# Variants of a minibinder against an Hpt domain-containing protein from Derxia

The starting design was a 63-residue minibinder that rested two helices and their connecting loop against a mostly helical surface of the target, an Hpt domain-containing protein from Derxia. Nothing here was measured; all structures and outcomes are predictions.

Target sequence: MLSRDNPPVFDPAALDRLRIPVGAGQVPLVVTTLRLFIETTPKLANDVIRGLRDGDVDTTRLAAHTLKSNSAIVGAEALAALARDIELKARDGKLESAVASRFEKLYAESVAKLVGALADESRKAGIG

Starting design: MLFDEVKEKVKDMSDEELYEYMIEIKEKYKDKISEAEYYQIILYIYFKYFKNPDKDFAFYLLN

Predicted structure:
Amino acid sequence: MLSRDNPPVFDPAALDRLRIPVGAGQVPLVVTTLRLFIETTPKLANDVIRGLRDGDVDTTRLAAHTLKSNSAIVGAEALAALARDIELKARDGKLESAVASRFEKLYAESVAKLVGALADESRKAGIG
Amino acid sequence: MLFDEVKEKVKDMSDEELYEYMIEIKEKYKDKISEAEYYQIILYIYFKYFKNPDKDFAFYLLN
């Protein structure tokens, strides 16, 4: 899938790949995936923010790479695009510490959208 | 059960070992367990253990 030039904060169409039938009483895959994103990415986001501020190229590159991939799976396309830009600059040793505040704001906005999506998907499945 | 076994095996794996292991899981189990169980395992490993995950590989495994 090619990146968009002006990606949305949240593209709900990405979740269509996660709407696989599950057995009765099992949590839908889309719900599990959204929960995992929300659970696991705060540390990654902190690593990106601190890495940008501290000039830690390796920490920034690795955390940004992971966020790029995880964000794309859940449809956080703007976050994925920013993470890609941060990763590429880190590969060149060219960290832009000024981006940290922009990244932090976008991450918070992206999570807010995904928490809303999680609530919607949980309600549809009768678990929340 | 398979998920508990997978969790124990993957905790010390490098990304290269994880790539090989996830291909093995797809080959052995995709058609032998429910799709929901398979995808939960794949997504758990992908989100929890990869240091340098590759989105295209994740989509390959999910299809």

On binder helix 3, E35, A36, Y39 and L43 covered a patch formed by target I20, V22 and L29. Binder Y46 hydrogen-bonded to target S69, and binder F47 lay among target T33, L36, F37, N70 and I73. The backbone of the binder loop, K51 to P53, hydrogen-bonded to target H65, T66 and S69. On helix 4, K55 lay against target S69 and A72, binder F59 met target R17 and I73, and the binder's terminal N63 hydrogen-bonded to target R17. This design served as the first lead.

(1) Introducing Y46A/F59Y was predicted to lower binding. Binder Y46 had contacted target S69, N70 and I73, and alanine removed both its ring and its hydrogen-bonding hydroxyl. F59Y added a polar group to a ring that had rested on target R17 and I73. The mutant could not be placed reliably, and either swap could have been responsible.

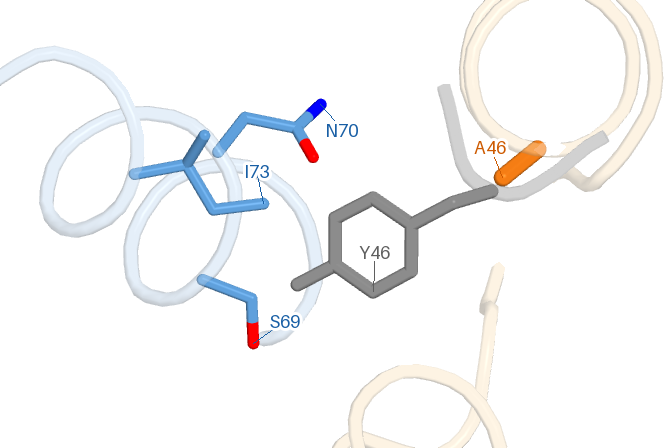
Y46A beside target S69, N70 and I73, with the old side chain in gray, the new one in orange and target residues in blue. Only one of the repeated predictions is pictured each time, with dashes for its possible hydrogen bonds; the text follows the consensus of the predictions, so the two can differ.

(2) Following Q40Y/K51V, the modelled complex was less stable than that of the current lead. Binder Q40 had only grazed target V27, L29 and T32, while binder K51 had bonded through its backbone to target T66. Tyrosine may have crowded the first site, or branched valine may have altered the loop, but no dependable pose emerged to show which.

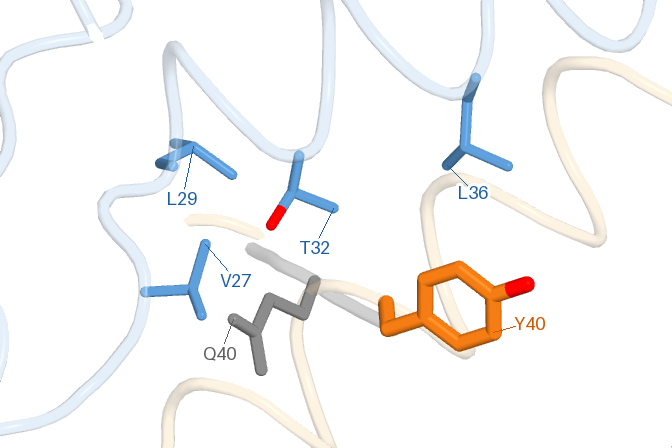
Q40Y with target V27, L29, T32 and L36.

(3) Taken as a whole, the L43F/Y46F mutant was expected to bind less tightly than the current lead. It put a larger, stiffer side chain next to target L29 and removed the hydroxyl available to bond with target S69. Its placement was uncertain, but the result suggested that hydrophobic character alone was not enough for this pair of positions.

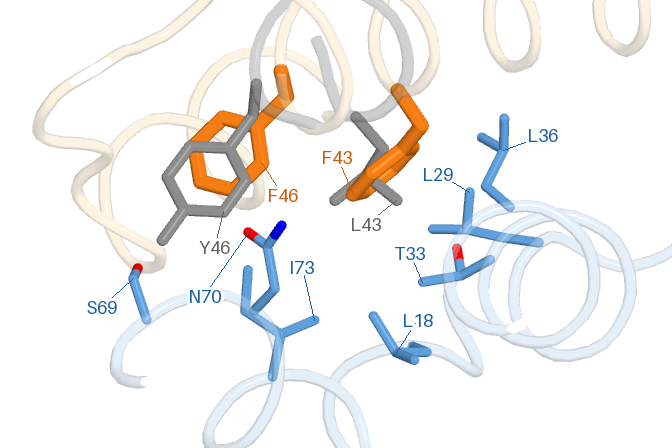
L43F/Y46F with target L18, L29, T33, L36, S69, N70 and I73.

(4) The Y39I/D54T change hurt predicted binding. Binder Y39 had spanned target I20 and L29, whereas binder D54 had scarcely reached target H65 and S69. The shorter isoleucine may have failed to bridge the two hydrophobic residues, although the pose was unresolved and an effect of threonine on the loop remained possible.

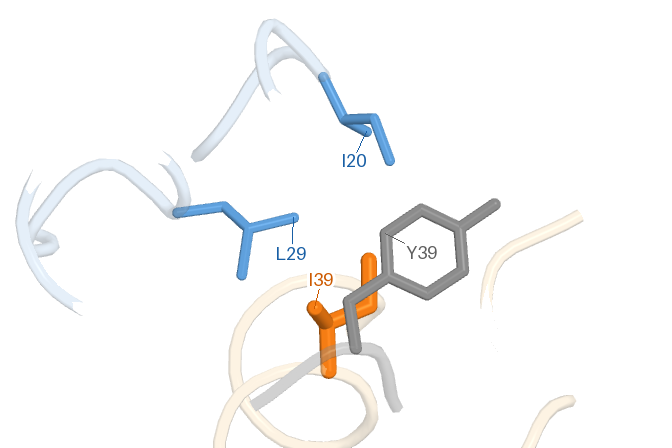
Y39I with target I20 and L29.

(5) For the F47P/P53R mutant, the interface was computed to bind worse. Proline took away the ring that had nestled against target L36, F37 and I73, and it also tends to disrupt helices. Arginine replaced a rigid loop residue that had fitted against target H65, T66 and S69. Both were plausible causes, and no reliable arrangement was found.

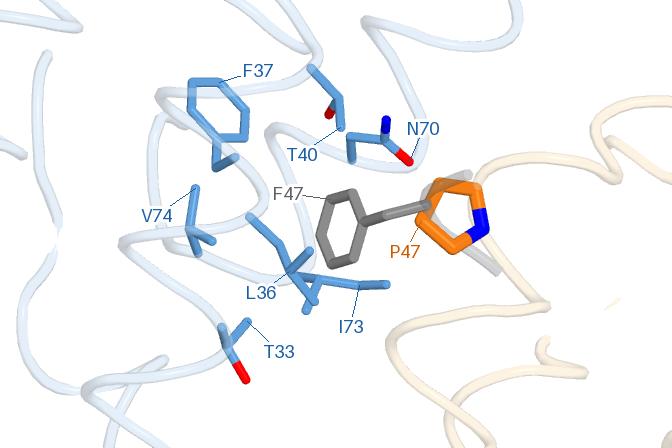
F47P laid onto the earlier design's pose, with target T33, L36, F37, N70 and I73.

(6) Introducing L43E/P53F was predicted to weaken binding. Glutamate brought a charge to where leucine had met the nonpolar target L29, and phenylalanine put a bulky ring where compact proline had met target H65, T66 and S69. Buried charge or a distorted loop might explain the loss, but the mutant had no well-defined position.

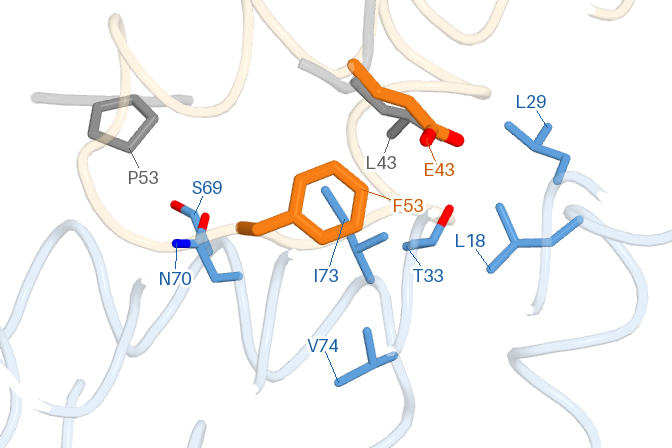
L43E/P53F laid onto the earlier design's pose, with target L18, L29, T33, S69, N70 and I73.

(7) Following Y46R/F47Y, the complex was predicted to be less stable. A flexible, charged side chain replaced the ring beside target S69, N70 and I73, and a hydroxyl was added to the ring beside target L36 and F37. This partly hydrophobic surface may have accommodated the extra polarity poorly, though the new contacts could not be established. The starting design remained the current lead.

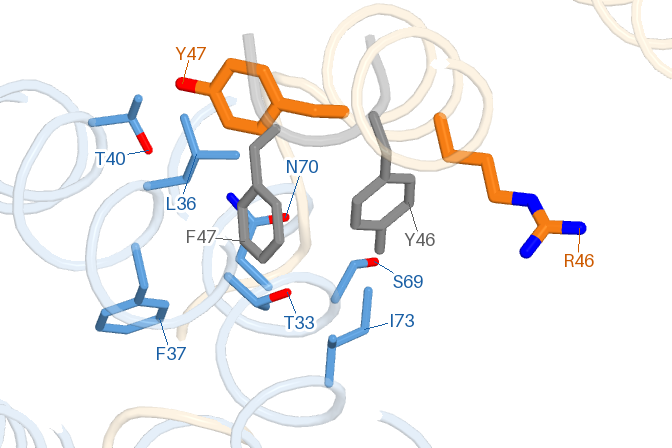
Y46R/F47Y laid onto the earlier design's pose, with target L36, F37, S69, N70 and I73.

(8) Taken as a whole, the E35K/L43A mutant was expected to bind more tightly than the current lead. Binder residue 35 moved its contact from target I20 to V22, and A43 only brushed target L29 and its neighbours. Binder A36, K55 and L62 gained contacts with target Q26, I73 and L29, respectively. In exchange, binder Y46 lost its packing against target S69 and N70, and binder F47 drew away from target I73. The smaller residue 43 may have let the helices settle differently, but neither swap was tested alone. Both were carried forward.

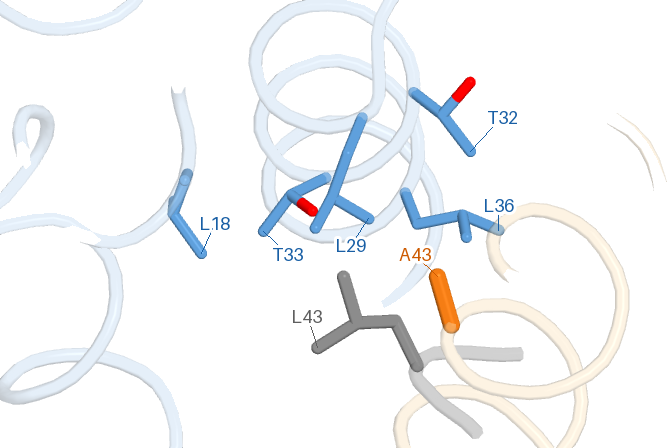
L43A with target L18, L29, T32, T33 and L36.

(9) The A43M/K48V change helped predicted binding. Methionine, like alanine, touched the target only lightly. Binder K48 had lain against target L36 and T40 and formed a salt bridge with target E39, whereas valine merely skimmed T40. Binder A36 gained a backbone hydrogen bond to target Q26, and binder Y44 and P53 gained packing against target L36 and H65, respectively, while the bond from binder K51 to target T66 was lost. Contacts at the swapped positions did not explain the improvement, which may have been indirect. This mutant became the current lead.

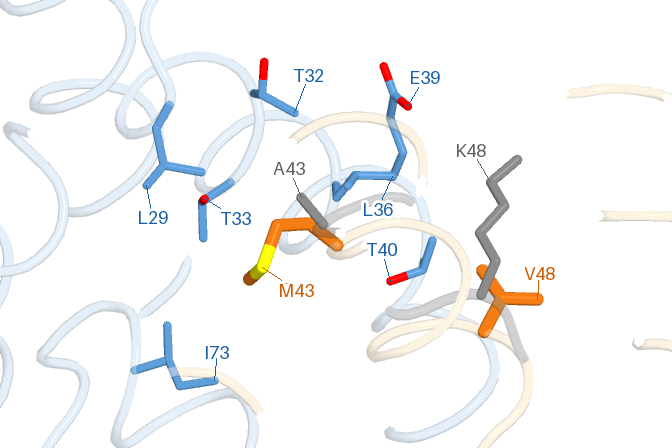
A43M/K48V with target L29, T33, L36, E39 and T40.

(10) For the Y44F/D54A mutant, the modelled interface bound worse. Binder residue 44 loosened its contact with target L36, and residue 54 stayed marginal beside target S69. Binder F59 lost contact with target L18, although binder K51 recovered its bond to target T66. The loss of hydrophobic packing may have outweighed that gain.

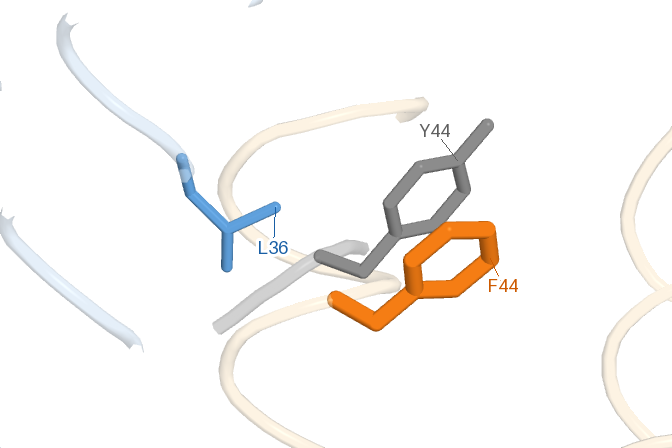
Y44F with target L36.

(11) Introducing M43A/N52F was predicted to lower binding sharply. Both old residues had made only faint contacts, binder M43 near target L29 and binder N52 near target R61, L62 and H65, so lost packing offered little explanation. The mutant had no trustworthy pose. Since an earlier lead had carried A43, suspicion fell on phenylalanine, which may not have supported the loop shape that asparagine allowed.

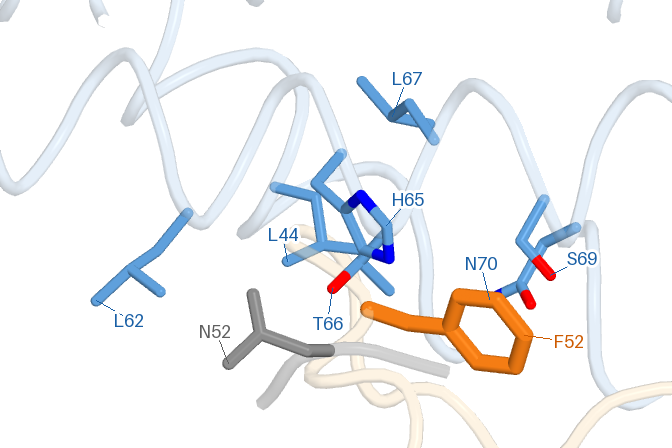
N52F laid onto the earlier design's pose, with target L62, H65, T66 and S69.

(12) Following K35E/A36V, the computed complex was far less stable. Binder K35 had rested on target V22, and binder A36 had sat against target Q26 and bonded to it through the backbone. Valine may have been too bulky for this close approach to the target loop, and the return to a negative charge may also have mattered. The mutant could not be positioned with confidence.

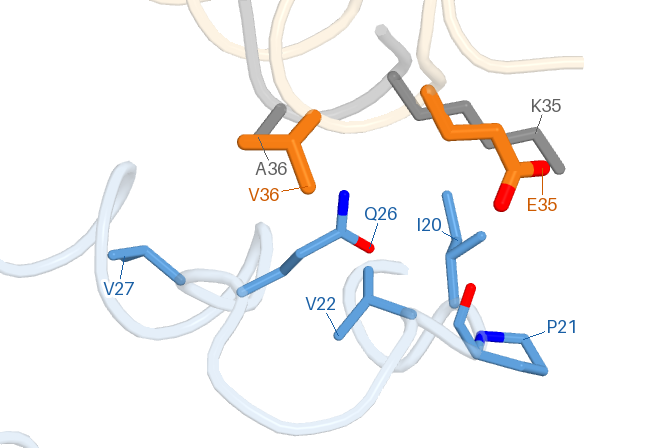
K35E/A36V with target I20, P21, V22, Q26 and V27.

(13) Taken as a whole, the M43A/A58F mutant was expected to bind more tightly than the current lead. Binder A58 had hardly reached target I73, but phenylalanine packed against both target L18 and I73, while residue 43 remained in light contact. Binder F47 regained target I73, and binder K51 and K55 made backbone hydrogen bonds to target T66 and S69, respectively. Binder A36 lost its bond to target Q26, and binder P53 its packing against target H65. Filling a hydrophobic gap with the new ring was a plausible explanation, though alanine may have contributed. Both swaps were kept.

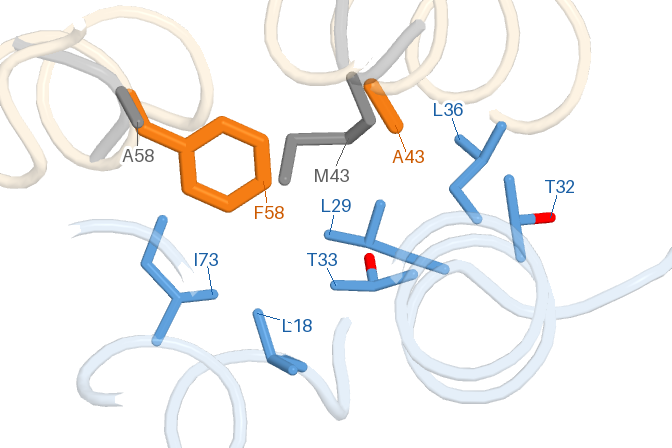
M43A/A58F with target L18, L29, T32, T33, L36 and I73.

(14) The A36H/A43M change badly hurt predicted binding. Histidine kept the contact with target Q26 and added a hydrogen bond, and methionine packed against target L29, T32 and T33, which alanine had only grazed. Binder F47, however, lost target I73. The larger residues may have propped helix 3 away from its best fit, but the contacts did not account for so large a loss, and methionine had been acceptable in mutant 9.

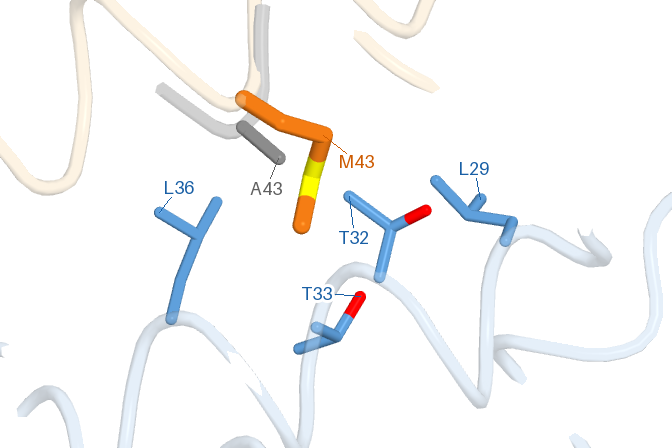
A43M with target L29, T32, T33 and L36.

(15) For the Y39L/Y46N mutant, the interface was predicted to bind far worse. Binder Y39 had covered target I20, V22 and L29, and binder Y46 had bonded to target S69 while resting on I73. No credible pose was obtained. Leucine remained hydrophobic and asparagine could still form hydrogen bonds, but each may have lacked the reach of tyrosine.

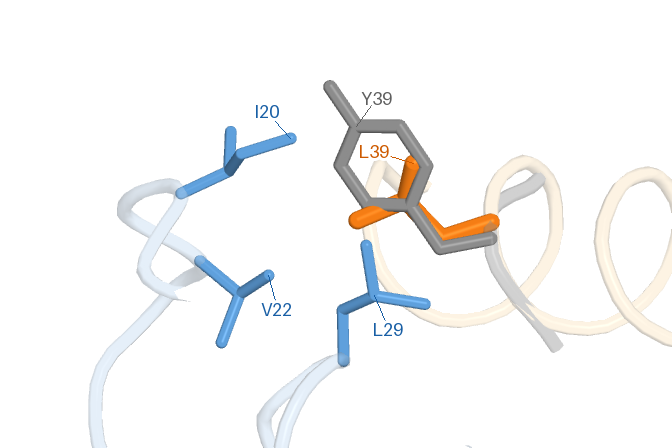
Y39L laid onto the earlier design's pose, with target I20, V22 and L29.

(16) Introducing F47D/K55F was predicted to lower binding greatly. The binder adopted a different pose, in which D47 contacted target V27, hydrogen-bonded to target T32 and formed a salt bridge with target R35. Binder residue 55 left target S69 and A72 and, as phenylalanine, occupied the site that F47 had held. This suggested that the site favored an aromatic ring, and that the new polar contacts were poor compensation for the original arrangement.

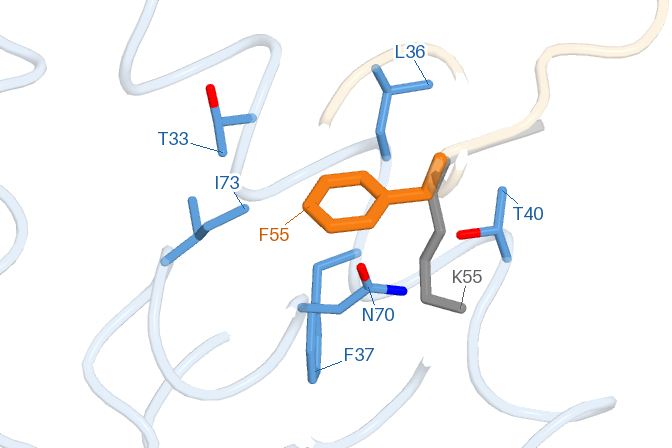
K55F with the old binder laid onto the new pose, beside target T33, L36, F37, T40, N70 and I73.

(17) Following F47I/K55F, the modelled complex was far less stable. Isoleucine retained target T33 and L36 but no longer reached F37, N70 or I73. Binder F55 still lay against target A72 and I73, without the backbone bond to S69. Incomplete filling of the site around binder residue 47 was a likely cause, although K55F could have shared the responsibility.

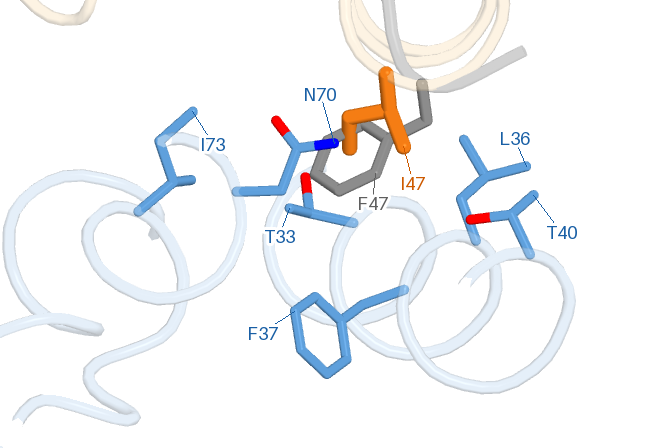
F47I with target T33, L36, F37, T40, N70 and I73.

The best design overall was mutant 13, which differed from the start by E35K/L43A/K48V/A58F and was predicted to bind far better than it.

Final design: MLFDEVKEKVKDMSDEELYEYMIEIKEKYKDKISKAEYYQIIAYIYFVYFKNPDKDFFFYLLN

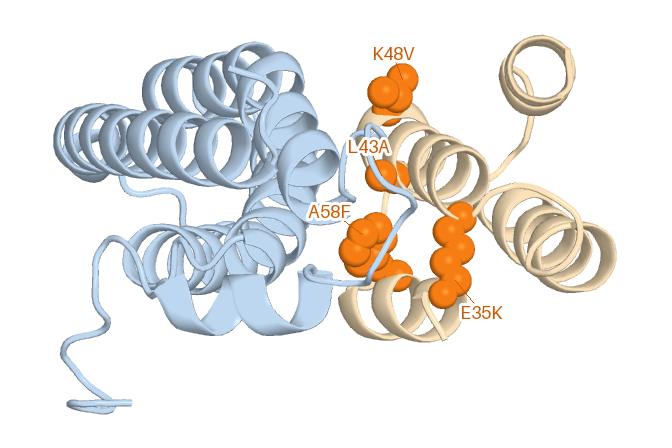
The final complex, with the target in pale blue, the binder in pale orange and the side chains that differ from the start as orange spheres.

The predictions favored a binder whose interface was carried by aromatic side chains, although the pairing of swaps makes each positional preference an inference. On helix 3, F47 filled the site lined by target T33, L36, F37, N70 and I73. Binder Y39 covered target I20, V22 and L29, and binder Y46 supplied a ring for target I73 and a hydrogen bond for target S69. On helix 4, F58 and F59 both met target L18 and I73, with binder L62 extending the hydrophobic cover to target I20 and L29.

Around these residues, the predictions favored a binder with lysine at 35, a small residue at 36, valine at 48 and light contact at 43, where alanine suited the best design and methionine depended on its context. They also favored keeping binder K51 through K55 unchanged, with backbone hydrogen bonds to target H65, T66 and S69. They disfavored mutants that shortened or charged the main aromatic residues, put proline in helix 3, or added bulk at binder positions 36, 40, 52, 53 or 55.